The starting design is an 89-residue minibinder that lays two helices against its target, a bacterial DUF1844 domain-containing protein.

Target sequence: MSENEKSEKGCCPEGYIRKDDNCVLPEVTFTTLIMSLNSSALFHLGEIQNPETGKAGRDLVLAKHTIDTLQLLKDKTKGNLIDKEEGLLGHVLADLKLRYVKANG

Starting binder: DEVIDDAIQFIRFVISLFRRAIRRLRRRRGGGSRRAIRFLRRSFRRLMRQFIKNLEWLIEQRPGNRRYRRILREIEEEEEEIKRELERL

In silico complex, binder last:
Amino acid sequence: MSENEKSEKGCCPEGYIRKDDNCVLPEVTFTTLIMSLNSSALFHLGEIQNPETGKAGRDLVLAKHTIDTLQLLKDKTKGNLIDKEEGLLGHVLADLKLRYVKANG
Amino acid sequence: DEVIDDAIQFIRFVISLFRRAIRRLRRRRGGGSRRAIRFLRRSFRRLMRQFIKNLEWLIEQRPGNRRYRRILREIEEEEEEIKRELERL
Repeated sequence: MSENEKSEKGCCPEGYIRKDDNCVLPEVTFTTLIMSLNSSALFHLGEIQNPETGKAGRDLVLAKHTIDTLQLLKDKTKGNLIDKEEGLLGHVLADLKLRYVKANG
Repeated sequence: DEVIDDAIQFIRFVISLFRRAIRRLRRRRGGGSRRAIRFLRRSFRRLMRQFIKNLEWLIEQRPGNRRYRRILREIEEEEEEIKRELERL
């Protein structure tokens, strides 16, 4: 995001939200982290491309690395997540593992 | 519900990033190749399908919540708006 996108009229650029007269990115929470890693895994699986750079291409090593990162988070947070956080992480992991197997076969 | 609200916010953030990518392509006369536009359409469709699936899964853990069902419909309308903008490129 460039400085010129911040405001001609005091509005935040696309991809930002207003917080205390500043334009900031969405808050970092466990949920937004999981969804961000979900996107990264889909990118490495070749399911999506990067809209900013146009980069595309399947890299199953990096896909597995991202999925393993999510698995590590699941293992390290066991017993410390609220039910919806745990459920979302499990749901995302199950879906990505299936996609990885399909891409690898 | 804080988890569901966070998911909604992130989805809208992603929609905003694609809207910015569309505007960038629209400003470039001939700068958006048909291949690049096809990639953007495919990426938006696939990513939104995944995120809406995640959101639906979260909402279904609390069936009968009319507010979240209304918000899901709003997100689907936002998705359709971007799809239409992508088709006009």

The binder's first helix runs from the target's K84, past M35, to the loops around P26 and E14. Its second helix returns from the target's E47–P51 loop, across N38 and L42, to L88 and H91. Every structure and binding effect here is a prediction, and nothing has been measured. Each mutant is compared with the parent sequence, the best design up to that point.

## Positions 43 and 46

The binder's S43 touches target I48 and hydrogen-bonds to the Q49 backbone, while R46 holds target E47 by a salt bridge and a backbone hydrogen bond. What do S43->L and R46->H do together?

The mutant scores far below the parent sequence. With no reliable pose, we can only suspect that the lost polar bonds matter.

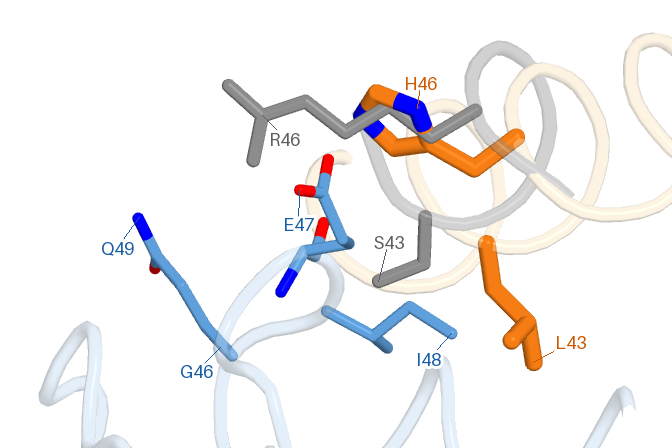
S43->L and R46->H near target E47, I48 and Q49, with old side chains gray, new ones orange and target residues blue. These views use one predicted model apiece and draw its polar contacts as dashes; only those that persist from model to model count as bonds in the text.

## Position 40

The binder's L40 rests on target P51. How does its isomer fare, in L40->I?

It ranks lower, and its placement is uncertain. Branching next to the backbone may suit this spot less well, but there are no contacts to check.

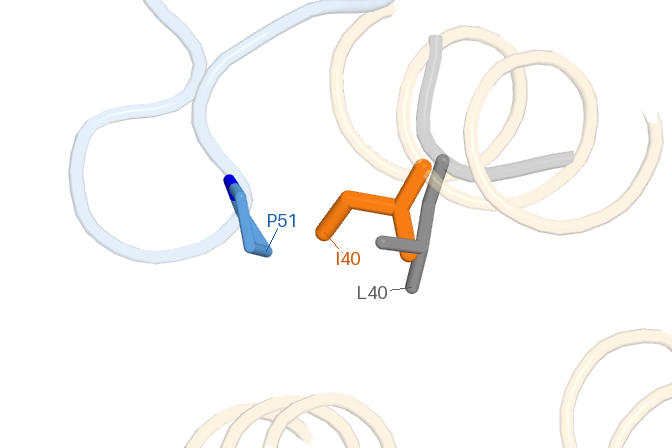
L40->I beside target P51.

## Positions 24 and 47

Binder R24 forms a salt bridge with target E52, and L47 sits against target S39 and I48. What about R24->L with L47->W?

The calculation strongly disfavors the pair and yields no dependable pose. Lost charge or an oversized ring could each be responsible.

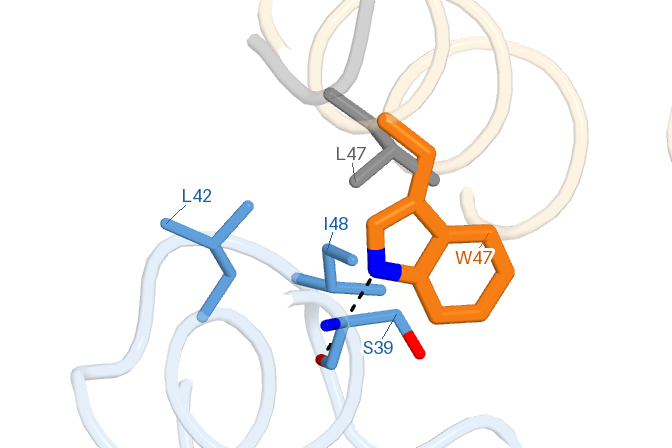
L47->W near target S39, L42 and I48.

## Position 57

The binder's W57 covers target G87, L88 and H91. What happens with the smaller ring of W57->F?

This mutant comes out ahead in the prediction and becomes the parent sequence. F57 keeps G87 and H91, so perhaps a compact ring fits more easily against this helix, where glycine leaves a shallow surface.

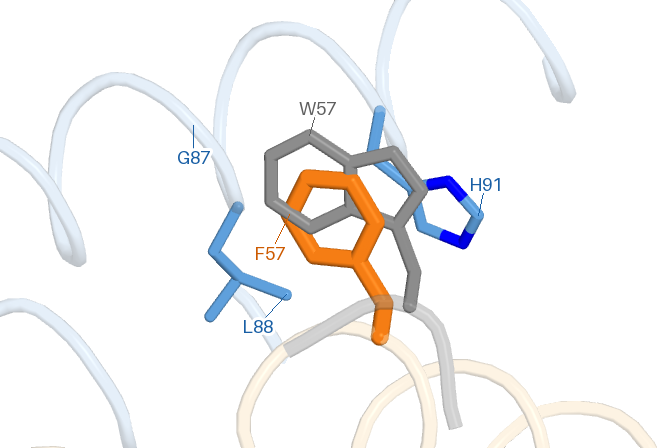
W57->F against target G87, L88 and H91.

## Positions 24 and 36

In this parent sequence, binder R24 only grazes target P51 and E52, and A36 grazes target Q49. Where do R24->F and A36->L leave us?

They give a much poorer predicted binder. Neither new side chain finds a lasting contact, while binder Q9 loses its bond to the target's E27 backbone and R23 leaves target E14. The added bulk may shift the first helix.

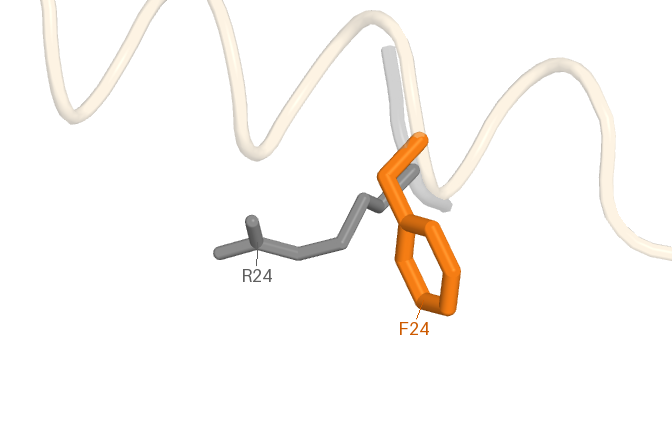
R24->F, with the old binder laid onto the new pose and no target residue close enough to draw.

## Positions 23 and 46

Binder R23 pairs with target E14, and R46 with target E47. What follows from two aromatics, R23->W and R46->Y?

The mutant falls far behind in the prediction. W23 has no stable partner, and Y46 merely brushes target L42 and R99. Both salt bridges are gone, a likely cost on this acidic surface.

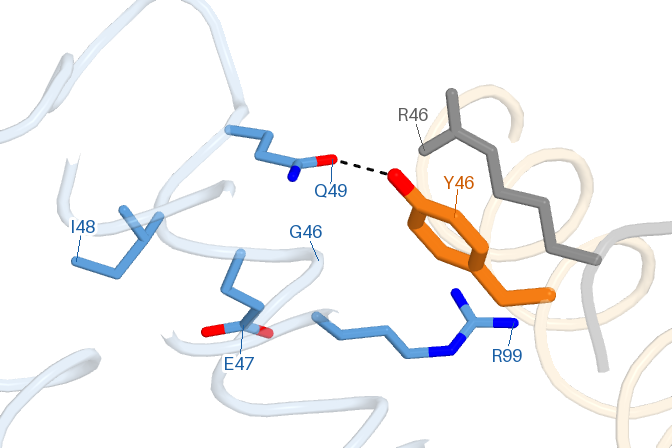
R46->Y near target E47, I48, Q49 and R99.

## Positions 20 and 46

Binder R20 touches target E14 and forms a salt bridge with E52, while R46 grips target E47. How does R20->K with R46->Y compare?

It ranks much lower. K20 keeps E14 but misses E52. Y46 lies against target E47 and I48, yet that packing apparently cannot make up for the missing polar bonds.

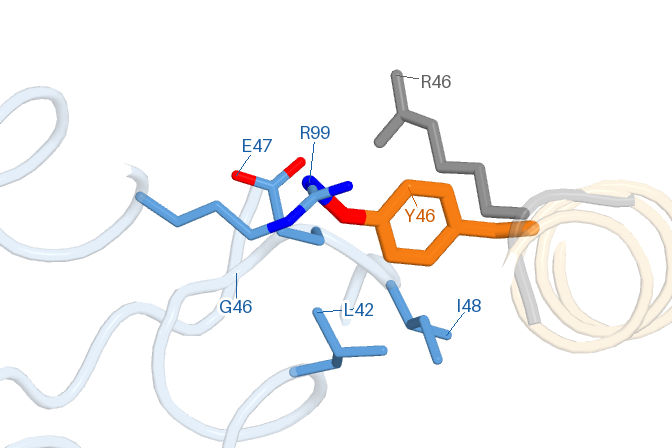
R46->Y among target L42, E47, I48 and R99.

## Positions 11 and 62

Binder I11 touches target M35, and R62 sits near the like charge of target K84. What do we get from I11->M and R62->K?

The prediction is about level, so the parent sequence stays. M11 hardly reaches M35, and K62, still positive, makes no steady contact. Weaker packing and reduced repulsion might cancel, or both might be minor.

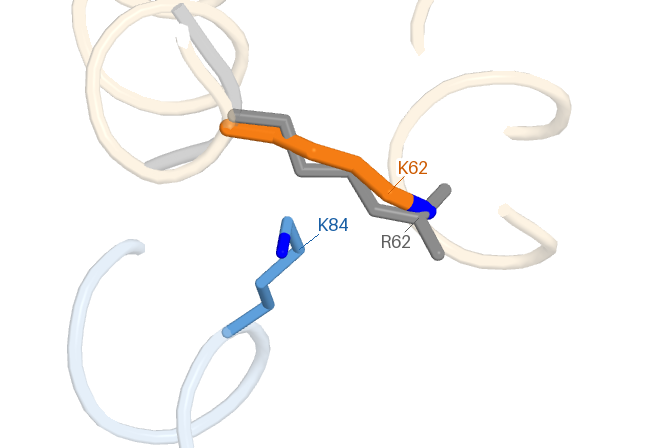
R62->K near target K84.

## Positions 17 and 46

Binder L17 touches target E52, and R46 bonds to target E47. How does the calculation treat L17->V with R46->Y?

It strongly disfavors them. V17 just skims target G15, Y46 skims I48, and binder R23 loses target E14. Every mutant replacing R46 has fallen far behind, which suggests its bonds matter, though each carried a second mutation.

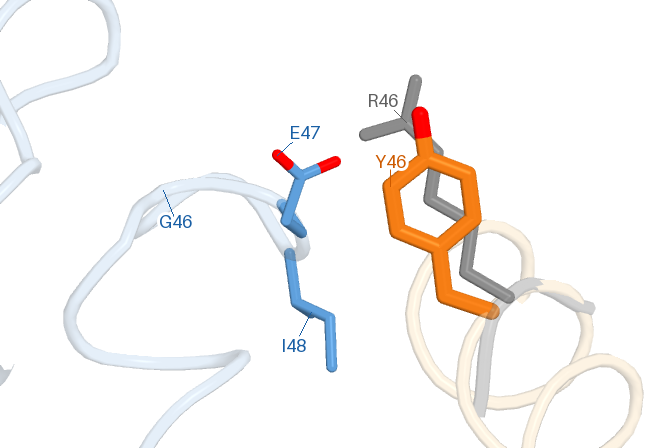
R46->Y beside target G46, E47 and I48.

## Position 43

Binder S43 nestles against target I48 and bonds to the Q49 backbone. What does one extra methyl group do, in S43->T?

The mutant scores below the parent sequence. T43 holds no steady contact, and neighboring R46 loses its bond to the target's E47 backbone. This spot probably has little room for anything larger than serine, which would fit the S43->L result too.

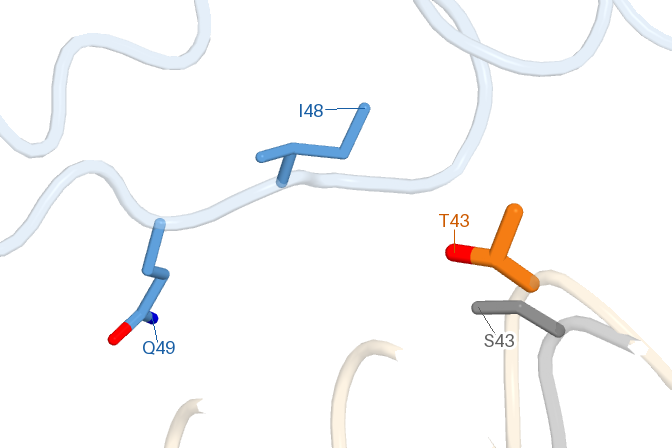
S43->T beside target I48 and Q49.

## Positions 10 and 39

Binder F10 lies on target T32, M35 and S36, and F39 on target I48, Q49 and A56. What comes of making both more polar, with F10->Y and F39->Q?

The calculation favors the pair, and both are carried forward. Y10 keeps its partners and adds target P26, while Q39 scarcely touches Q49. Binder S16 also gains a bond to the target's Y16 backbone. The first helix may be better seated, but neither mutation can take the credit alone.

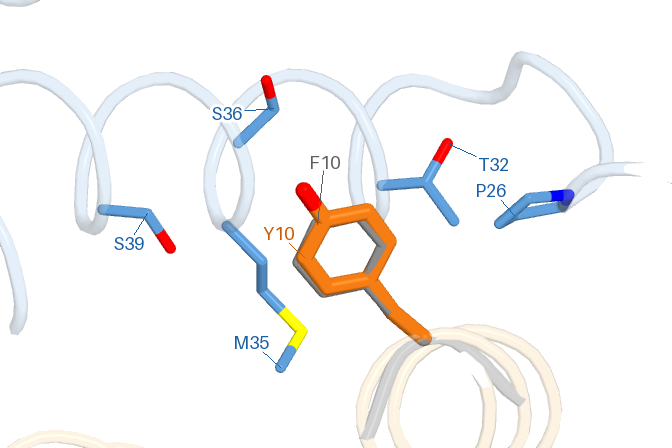
F10->Y among target P26, T32, M35 and S36.

## Positions 13 and 62

Binder F13 rests on target G15 and P26, and R62 still faces target K84. What is the effect of F13->Y with R62->E?

The result is a better predicted binder and the new parent sequence. Y13 keeps the same partners, while E62 forms a salt bridge with K84. Turning repulsion into attraction is a plausible explanation, although the tyrosine may contribute.

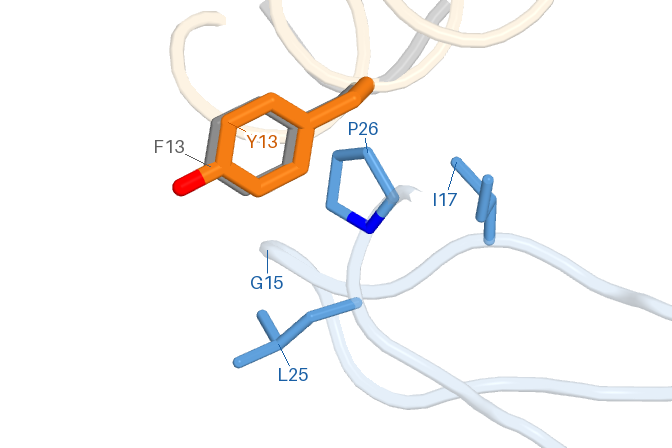
F13->Y near target G15, I17, L25 and P26.

## Positions 50 and 54

Binder Q50 touches target L42 and hydrogen-bonds to R99, while N54 touches target L88 and bonds to N38 and H91. What if we make Q50->N and N54->Y?

The ranking hardly moves, and neither is kept. N50 takes over the bond to N38, and Y54 spreads across target L88, H91 and V92. New packing seems to offset the lost bonds and neighboring contacts.

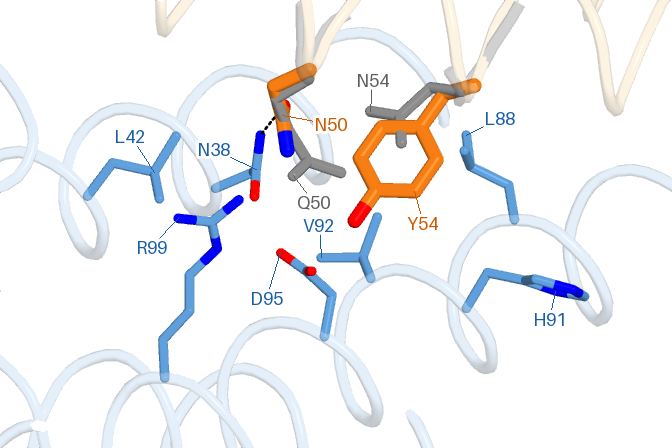
Q50->N and N54->Y near target N38, L42, L88, H91 and V92.

## Positions 50 and 53

Next to Q50 and its bond to target R99, binder K53 leans on target H91 and pairs with D95. How do Q50->H and K53->T fare?

They come out behind in the prediction. H50 keeps L42 and bonds to target N38, but the short T53 barely reaches H91 and loses D95. That salt bridge may matter, or histidine may fit poorly, since binder L47 also leaves target S39.

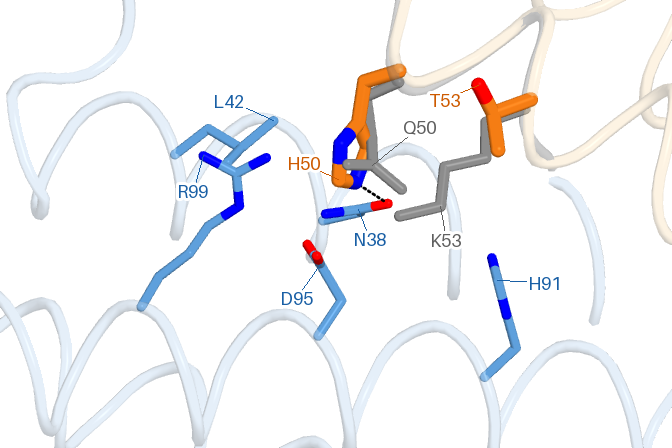
Q50->H and K53->T near target N38, L42, H91, D95 and R99.

## Positions 7 and 49

Binder A7 touches target M35, while R49 has no regular partner. Do A7->I and R49->N change the ranking?

It stays much the same, as does the parent sequence. I7 reaches target T31, M35 and L88, and N49 remains unengaged. However, binder V3, I11 and F57 each lose a contact, so the larger side chain seems only to redistribute the packing.

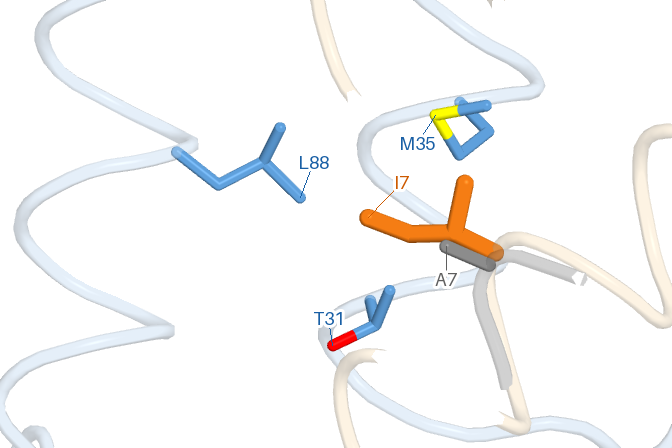
A7->I among target T31, M35 and L88.

## Positions 6 and 17

Binder D6 touches target T29 and T31, hydrogen-bonding to T29 near the like charge of E27. Binder L17 now touches target G15. What about D6->E with L17->I?

The two designs score about equally, and the parent sequence stands. E6 adds a bond to T31 but remains near E27, while I17 adds target P51 and E52. Extra contacts evidently need not improve the prediction.

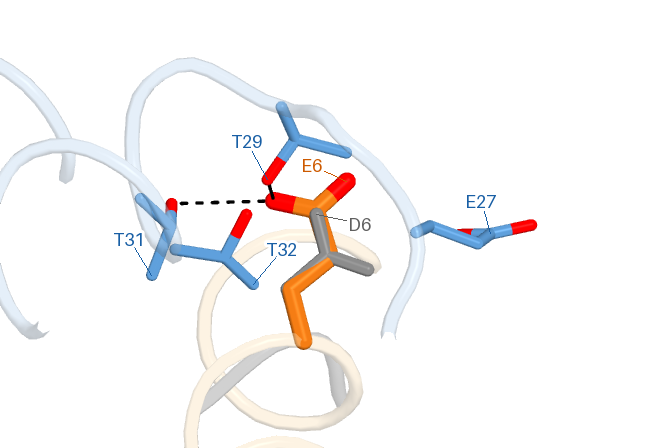
D6->E near target E27, T29, T31 and T32.

## Positions 6 and 23

Binder D6 bonds to target T29, and R23 forms a salt bridge with target E14. Where does D6->E with R23->I land?

It roughly ties with the parent sequence and is not adopted. E6 bonds to both target threonines, T29 and T31, and clears E27, while I23 loses E14. Either the changes balance or this bridge is dispensable.

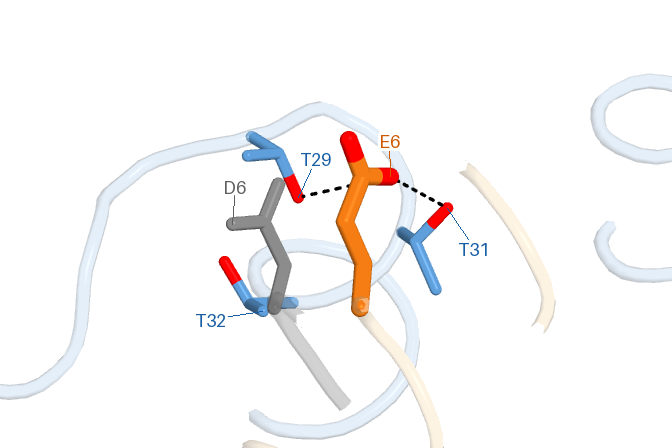
D6->E beside target T29, T31 and T32.

## Positions 6 and 23 with other side chains

From those same contacts, D6 with target T29 and R23 with target E14, what do D6->S and R23->H do?

The calculation again shows no clear preference, so the parent sequence remains. S6 keeps the T29 bond without a charge, and H23 has no lasting contact. Position 6 appears to need a hydrogen-bonding group more than an acid.

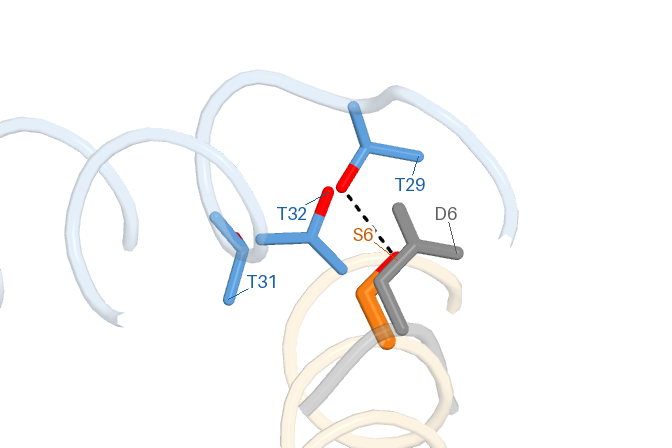
D6->S beside target T29, T31 and T32.

## Position 50

Binder Q50 lies on target L42 and bonds to R99. What does Q50->N do by itself?

It ranks about even and is not kept. N50 retains L42 and bonds to target D95, while binder K53 loses both D95 and H91. One polar link seems to replace another, so the K53 bridge is not essential in every setting.

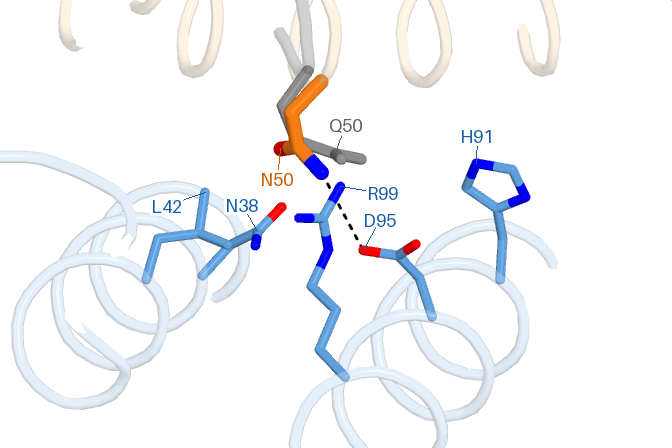
Q50->N near target L42, H91, D95 and R99.

## What this target wants

The best design overall carries F10->Y, F13->Y, F39->Q, W57->F and R62->E. It ranks far above the start, with a confidently predicted interface.

Final binder: DEVIDDAIQYIRYVISLFRRAIRRLRRRRGGGSRRAIRQLRRSFRRLMRQFIKNLEFLIEQEPGNRRYRRILREIEEEEEEIKRELERL

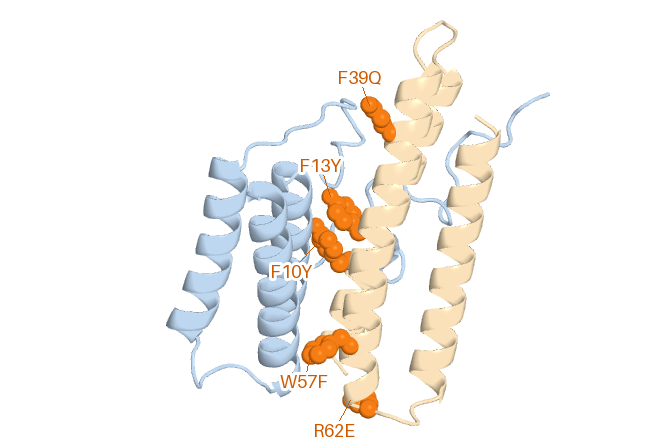
The final complex, with the target pale blue, the binder pale orange and side chains that differ from the start as orange spheres.

The predictions favor aromatic rings at binder positions 10 and 13, over target M35 and P26, and phenylalanine rather than tryptophan at 57, against target G87 and H91. Leucine is preferred at 40, on target P51. Binder L47 and F51 supply further hydrophobic packing, though neither was tested alone.

Along the target's E47–Q49 loop, the favored arrangement is a small serine at binder position 43 and arginine at 46, both bonding to the backbone. Elsewhere charges complement the target, with binder R20 and R24 facing E52, and D1 and E62 facing K84. Binder positions 50 and 53 suit polar side chains that can reach target D95 or R99, while 6, 7, 23 and 54 tolerate some variety in the combinations tried.

The predictions argue against beta-branched residues at 40 and 43 and, less directly because those mutations came in pairs, against replacing R46 or making R24 hydrophobic. Added bulk or additional contacts are not enough by themselves to make a better predicted binder.